# Side-chain edits at an antibody interface with an Enterobacterales regulatory protein

## The starting interface

The starting design is an antibody Fv whose heavy and light chains both rest against a largely helical regulatory protein from Enterobacterales, or possibly one domain of it. All structures and binding outcomes here are computed predictions, with no affinity measurements behind them.

Target sequence: MMSNDSIINTTLIDMKFICERLGMTDKWIYKLIQDGRFPKPIKLGRSSKWKLSEVDQWLQDQIIASRGS

Starting design: VH: QVQLVQSGAEVKKPGASVKVSCKASGYTFTDYNMHWVRQAPGQGLEWMGTIAVFLGMANYAQKFQGRVSMTRDTSTSTVYMELSSLRYEDTAVYYCARGDLDLLLFLRRGDGGGLHYWGQGTLVTVSS VL: QSVLTQPASVSGSPGQSITISCTGTSSDVGDLSLVSWYQQHPGKAPKLMIYEVSKRPSGVSSRFSGSKSGNTASLTISGLQAEDEADYYCFSLWSSDGWVFGGGTKLTVL

Co-folded model of the target and the binder:
Amino acid sequence: MMSNDSIINTTLIDMKFICERLGMTDKWIYKLIQDGRFPKPIKLGRSSKWKLSEVDQWLQDQIIASRGS
Amino acid sequence: QVQLVQSGAEVKKPGASVKVSCKASGYTFTDYNMHWVRQAPGQGLEWMGTIAVFLGMANYAQKFQGRVSMTRDTSTSTVYMELSSLRYEDTAVYYCARGDLDLLLFLRRGDGGGLHYWGQGTLVTVSS
Amino acid sequence: QSVLTQPASVSGSPGQSITISCTGTSSDVGDLSLVSWYQQHPGKAPKLMIYEVSKRPSGVSSRFSGSKSGNTASLTISGLQAEDEADYYCFSLWSSDGWVFGGGTKLTVL
């Protein structure tokens, strides 16, 4: 069975996964992408994927910065 | 123990604005989203919007886009909802309710979808 | 109009089971994987009964259960009791529209 670190490093996720985990809409995520405030997607044909590791790191960085205020 | 304590009831005239506060305690404020939900007398629950507290960035229901603003102050662990251009039909009880956000996306199955904790509600009456 | 349709009312006798449905209007947005259910007694704030389709928060009776199939989520209350008489709402994330409540169902215990 893969470890948590291995799962993070090898997993691609889609917009639906991200929206459900953050409790937000695709429009909310696309606004962040437009503003350069979210990891850029990996384009696979018509679909966009993200590395779980990159989105998870992005979230941790934002929460840490918010707690530091 | 998690608490969400809202500001007191308000009476407003049509065309005015109201700003309701929701002070959170008993948890790490920035780890969770906050929803605003209202209920007009004799009516159902209506979702108004959600603020991602860690970013201070909100997602609003289309019905309220342009009239509602949700903000937060991390130094006081308080979220705010401001509704402008008030109308008679905005008379309602306004609730804040805590969503859920896990620091590790891969362990979470979503925000849970559940509003586990609710403020006591704030009655806003719009009358002339 | 709500994209989540609930019956306006349901009724049952003490000891019976009843089911309240919550149906999405499109299969593209009808996953309901984050659906939650709220009980509301008059003059009170809503109380979470079920989240993530079928999970019960601590302190909620096992008489309450949740499920989904296709575009429909269901709340089932077994062993119906007088205090179950209340309004019930489903709530879910709808991809591009944000969060939405169903229209609500009044449960009457006869």

Numbering runs sequentially along each chain and follows no antibody scheme. Binder residues are marked heavy or light, and unmarked residues belong to the target.

In CDR-H2, heavy F54, heavy L55 and heavy M57 cover a hydrophobic surface that includes W28, L32, W58 and I63. CDR-H3 lies across R21, L22, D56 and L59, while heavy D31 forms a salt bridge with R67. The light chain meets K16, E20, G23, D26 and K27. Each mutant is made from, and compared with, the working design, meaning the best sequence so far.

## CDR-H3 and the surrounding loops

The first mutant combines heavy T28N, at a threonine that grazes R67, with heavy R108I, at an arginine lying against R21. It is predicted to bind far worse and cannot be placed reliably on the target. A branched isoleucine may substitute poorly for the long, flexible arginine, but the two edits cannot be separated.

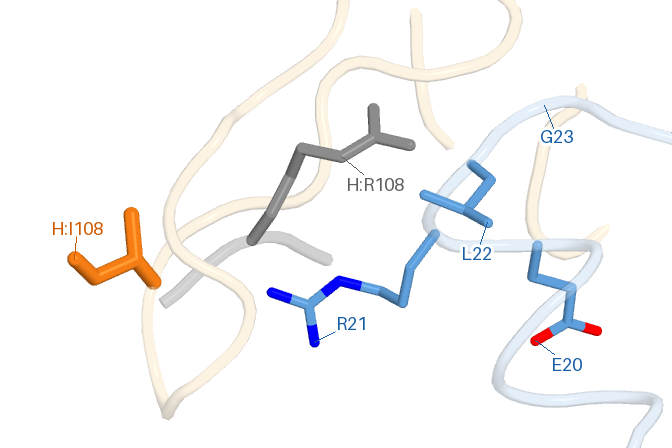
Heavy R108I near E20, R21 and L22, with the old side chain gray, the new one orange and target residues blue. In every panel, a dashed line is a polar contact in that particular model; a bond that most other predictions lack is treated as absent in the text.

Heavy N59Y enlarges a residue at the edge of M24, T25 and W28, and heavy L103Q replaces a leucine touching I63. The pair ranks far lower, with no dependable model of the complex. Either crowding by the tyrosine or a polar amide against I63 could be responsible.

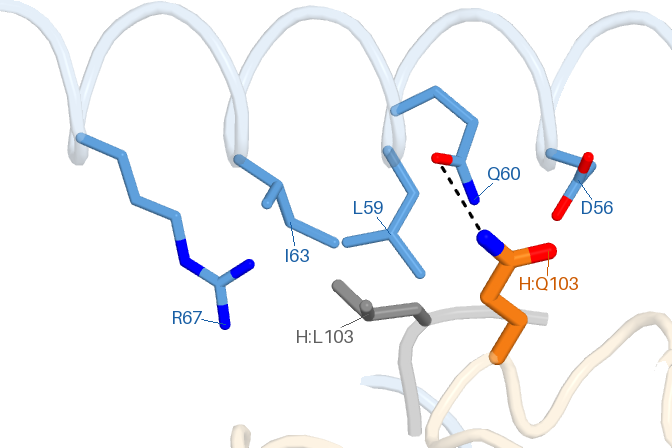
Heavy L103Q beside L59, Q60 and I63.

Heavy A58P alters a residue in faint contact with W28. It comes with light W99Y, where the tryptophan rests on G23 and hydrogen bonds to its backbone. Predicted binding is much worse, and the pose is uncertain. Tyrosine may not reproduce the indole's fit over glycine, or proline may distort CDR-H2.

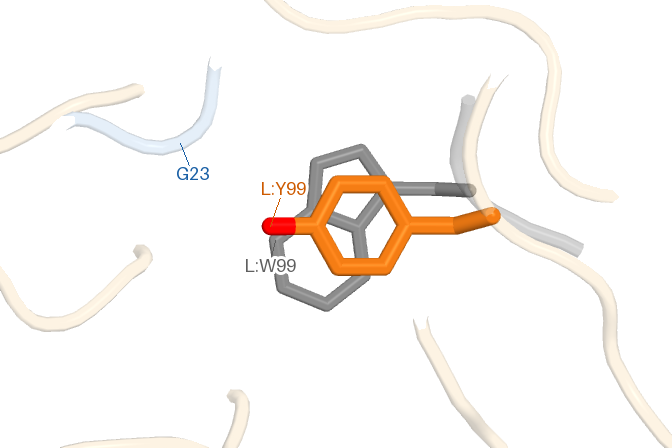
Light W99Y next to G23.

Heavy R109S replaces an arginine close to the likewise positive R21, and heavy D111S replaces an aspartate with no lasting target contact. This mutant is predicted to bind better and becomes the working design. Neither serine holds a contact, but heavy L105 gains a backbone hydrogen bond to R21. Relief of charge repulsion is a plausible cause, although neither edit is tested alone.

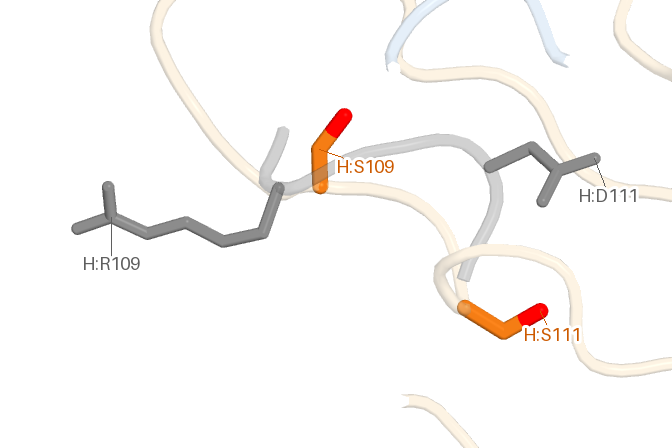
Heavy R109S and heavy D111S, with the old binder laid onto the new pose.

Heavy T30S trims a residue resting on S66. Alongside it, heavy D102E lengthens an aspartate that holds R21 through a salt bridge, packing and a hydrogen bond between backbones. Together they are predicted to be harmful. The serine hydrogen bonds to S66, but the glutamate has no stable partner and heavy L105 also releases R21. New packing by heavy L104 on Q60 and I63 apparently fails to compensate, suggesting that reach matters as well as charge near R21.

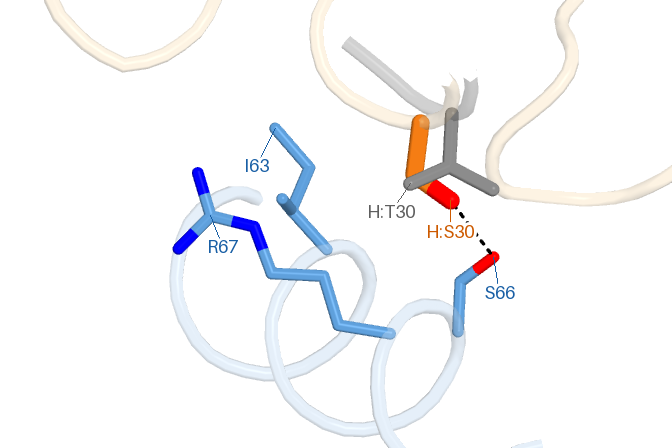
Heavy T30S beside I63, S66 and R67.

## The W28 surface and the R21 region

Heavy L55Y changes the leucine seated among W28, L32, W58 and Q62. This single edit ranks far lower and leaves the binding orientation unresolved. The site probably lacks room for a rigid ring tipped with a hydroxyl.

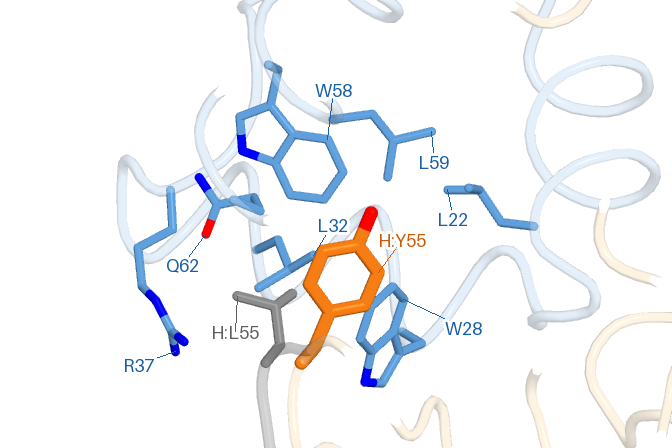
Heavy L55Y among W28, L32, W58 and Q62.

Heavy N59I replaces an asparagine now hydrogen bonded to T25. Its companion, heavy L105F, replaces a leucine that contacts R21, L52, V55, D56 and L59. The mutant is predicted to bind much worse, and no trustworthy pose emerges. Isoleucine cannot make a side-chain hydrogen bond, and phenylalanine may overfill the leucine's site, so either could contribute.

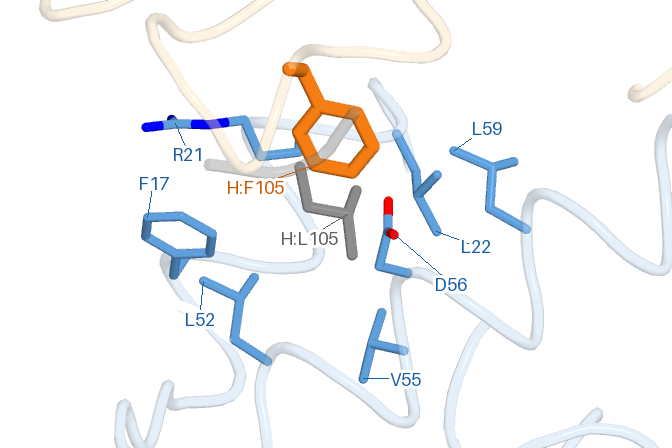
Heavy L105F among R21, L52, V55, D56 and L59.

Heavy D102N turns the aspartate paired with R21 into a neutral amide of similar size. The edit is predicted to be very harmful, with no reliable placement of the Fv. Because shape changes so little, loss of the salt bridge is the likeliest explanation.

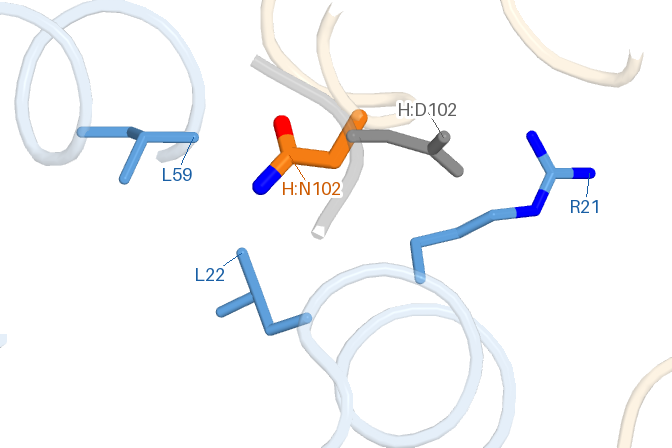
Heavy D102N near R21, L22 and L59.

Heavy F54L shrinks the side chain lying on W58, L59, Q62 and I63, while heavy L55G removes its neighbor from W28, L32, W58 and Q62. The result ranks far lower, and its contacts cannot be assigned. Reduced hydrophobic coverage is a likely cause, perhaps compounded by the flexibility of glycine.

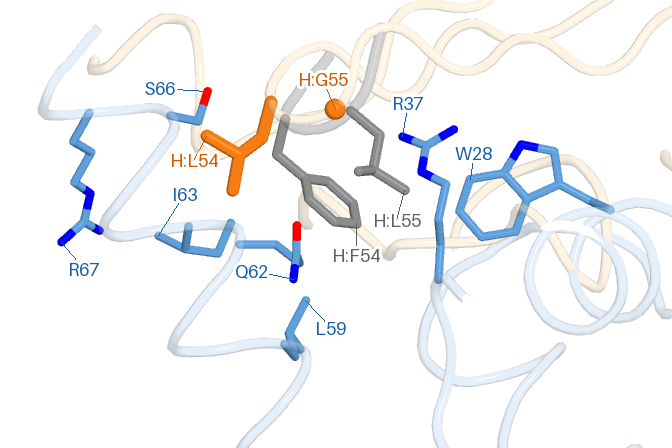
Heavy F54L and heavy L55G laid onto the earlier design's pose, near W28, L59, Q62 and I63.

With heavy L101S, a small polar residue replaces a leucine touching L22. Predicted binding is far worse. The serine makes no persistent contact, and adjacent heavy D102 loses its whole hold on R21, although heavy L104 picks up Q60. In this version of the loop, the leucine may help position the aspartate.

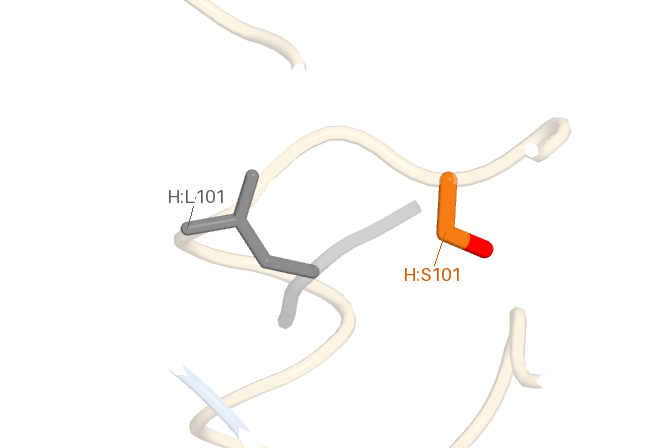
Heavy L101S, with the old binder superimposed on the new pose.

## The light-chain edge and CDR-H3

Heavy D102L replaces the aspartate bridged to R21, and light D31W replaces one bridged to K16 but close to the negative E20. The combination is predicted to bind far worse and yields no settled pose. Neither replacement can form a salt bridge, which fits the result for heavy D102N, but the share due to light D31W is unknown.

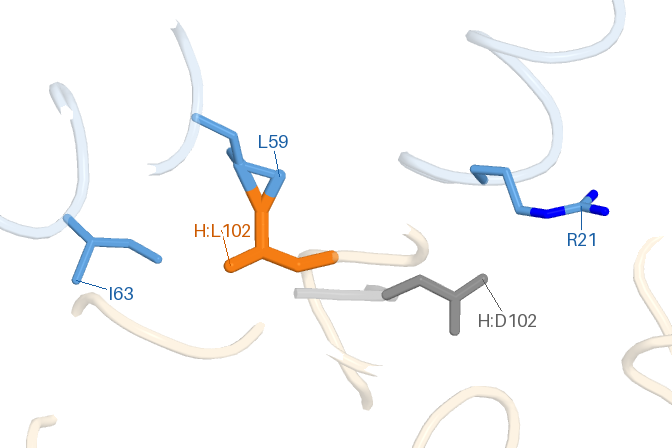
Heavy D102L near R21, L59 and I63.

Light S95I enlarges a CDR-L3 serine that has no consistent target contact. It ranks higher and is carried into the working design. The isoleucine lies against K16 and C19, and its backbone hydrogen bonds to that of D26. New hydrogen bonds involving backbone also link light S96 to K27 and heavy N59 to T25, while the one from heavy L105 to R21 disappears. The added hydrocarbon probably fills unused space and steadies this edge.

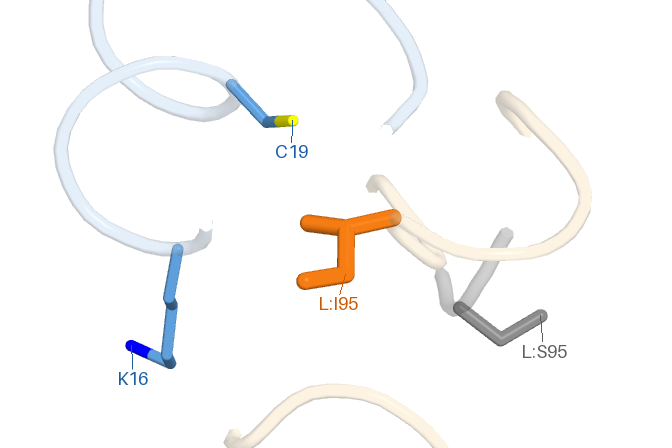
Light S95I beside K16 and C19.

Heavy R108L replaces an arginine that leans on R21 despite their shared positive charge. The mutant ranks far lower, and its pose is too uncertain to interpret. The contacts do not readily explain this. Arginine may support the loop's shape or solvent exposure in a way that leucine cannot.

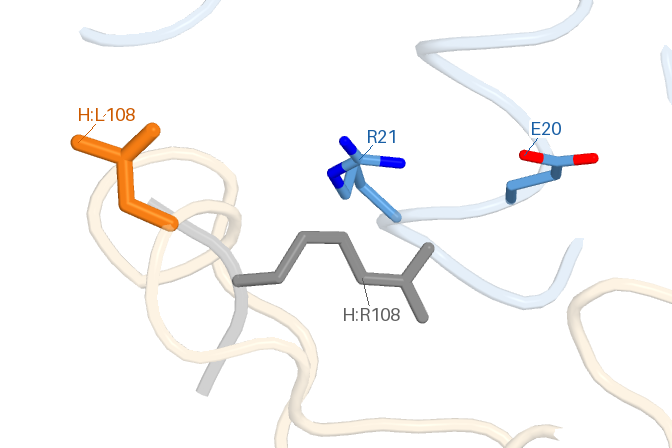
Heavy R108L laid onto the earlier design's pose, near E20 and R21.

Heavy L104I changes a leucine that only brushes D56, and heavy F106S changes a phenylalanine that by now has no stable contact. The pair is predicted to be helpful, and both edits enter the working design. Heavy I104 covers L59, Q60 and I63, while heavy S106 hydrogen bonds to the R21 backbone. Heavy L103 takes over L22 from heavy L101, and heavy L107 reaches R21 and L52 as heavy D102 gives up its packing and backbone bond with R21. The benefit seems to come from a reseating of CDR-H3 that cannot be assigned to either edit.

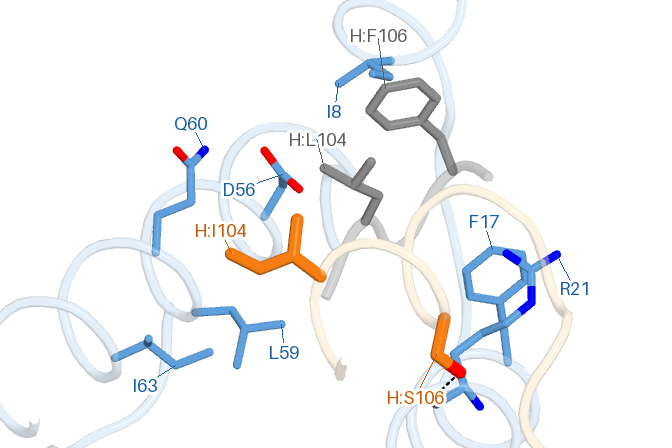
Heavy L104I and heavy F106S near R21, L59, Q60 and I63.

## CDR-H2 and the two CDR3 loops

Heavy M57I replaces a methionine spanning W28, K31 and L32, and heavy S106D replaces the serine bonded to the R21 backbone. This mutant is predicted to bind much worse. The isoleucine keeps only W28, the aspartate sits near the negative D56, and heavy I104 leaves L59 and Q60. Shorter reach and charge repulsion may both outweigh the backbone hydrogen bonds gained elsewhere.

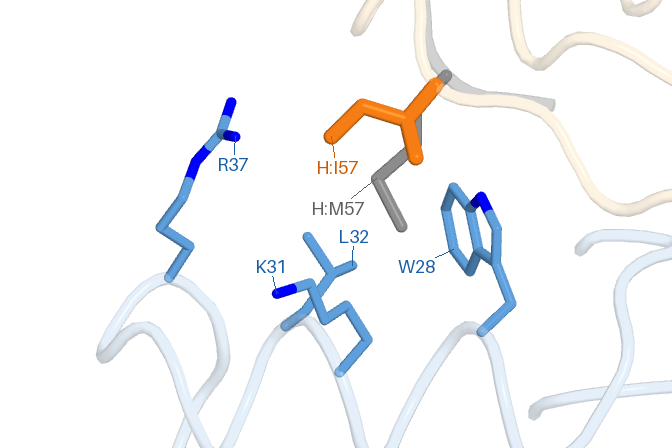
Heavy M57I beside W28, K31 and L32.

Heavy L55I reshapes the side chain on W28, L32 and W58, while heavy R108L removes an arginine that now forms a salt bridge with D56. Together they rank far lower. The isoleucine trades W58 for R37, the new leucine only skims L52, and heavy F54 loses I63. The missing salt bridge and the altered CDR-H2 fit are both plausible causes. Since heavy R108L also ranks far lower alone, the cost of heavy L55I remains unclear.

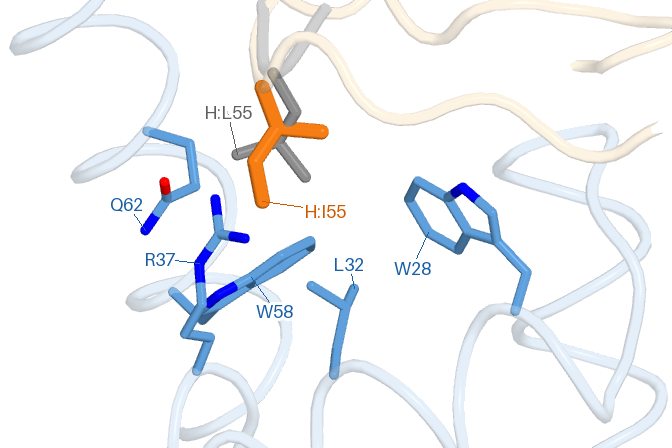
Heavy L55I among W28, L32, R37 and W58.

Heavy T50L enlarges a residue touching M24, and heavy N59S shortens the asparagine that hydrogen bonds to T25 and rests on W28. The edits are predicted to be strongly harmful, leaving no credible pose. Leucine could crowd M24, or serine could fall short of T25.

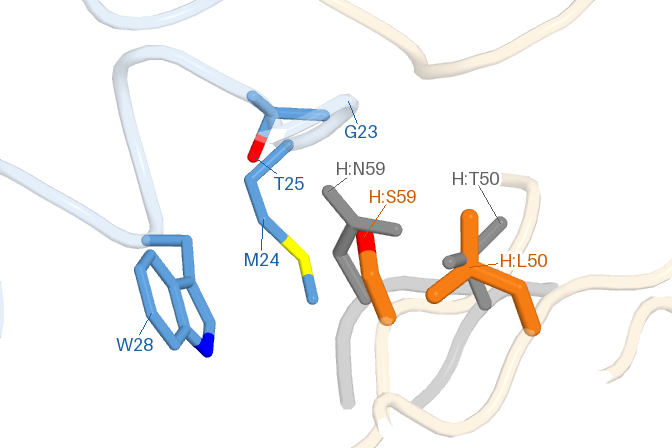
Heavy T50L and heavy N59S near M24, T25 and W28.

Heavy G110E adds an acidic side chain where glycine grazes R21, and light L93Y replaces a leucine lying on G23. Predicted binding is far worse, with the arrangement of the complex undetermined. CDR-H3 may need glycine's backbone freedom, or tyrosine may be too large for the close approach to G23.

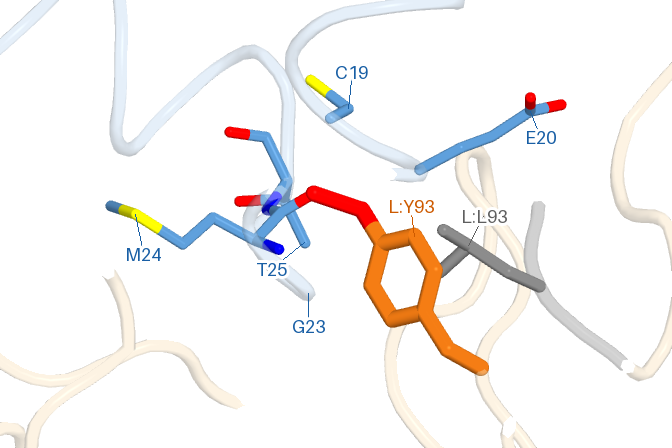
Light L93Y near C19, E20, G23 and M24.

## The whole interface

The best design overall carries heavy L104I, heavy F106S, heavy R109S, heavy D111S and light S95I. It is predicted to bind far better than the starting design, and its interface is modelled with confidence.

Final design: VH: QVQLVQSGAEVKKPGASVKVSCKASGYTFTDYNMHWVRQAPGQGLEWMGTIAVFLGMANYAQKFQGRVSMTRDTSTSTVYMELSSLRYEDTAVYYCARGDLDLILSLRSGSGGGLHYWGQGTLVTVSS VL: QSVLTQPASVSGSPGQSITISCTGTSSDVGDLSLVSWYQQHPGKAPKLMIYEVSKRPSGVSSRFSGSKSGNTASLTISGLQAEDEADYYCFSLWISDGWVFGGGTKLTVL

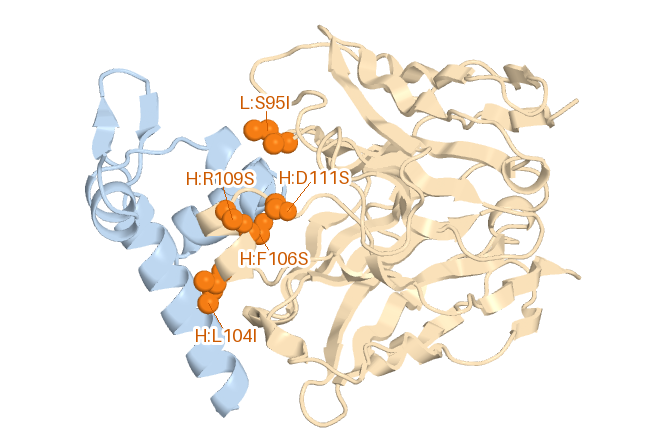
The final complex, with the target pale blue, the binder pale orange and side chains that differ from the start shown as orange spheres.

The predictions favor closely fitted hydrophobic side chains on this target's helices. In CDR-H2, these are an aromatic ring at heavy 54, leucine at heavy 55 and a long, flexible methionine at heavy 57, together covering W28, L32, W58 and I63. In CDR-H3, aliphatic heavy L103, heavy I104 and heavy L107 gather around L59. Light I95 extends the packing to K16 and C19, while light L93 and light W99 cover G23.

Around these patches, the favored design pairs heavy D31 with R67, light D31 with K16 and heavy R108 with D56. Small neutral polar residues supply hydrogen bonds: heavy N33 to L22, heavy N59 to T25 and heavy S106 to R21. Heavy L101 and heavy D102 matter before CDR-H3 reseats and are retained, though their importance afterward is untested.

Single edits argue against tyrosine at heavy 55, serine at heavy 101, asparagine at heavy 102 and leucine at heavy 108. Paired edits suggest, less firmly, avoiding smaller hydrophobic residues in CDR-H2, tyrosine against G23, an acid near D56 and a positive charge at heavy 109. All the predicted gains come from positions with little contact or an unfavorable one, so the predictions favor exploring such positions while preserving side chains that already fit.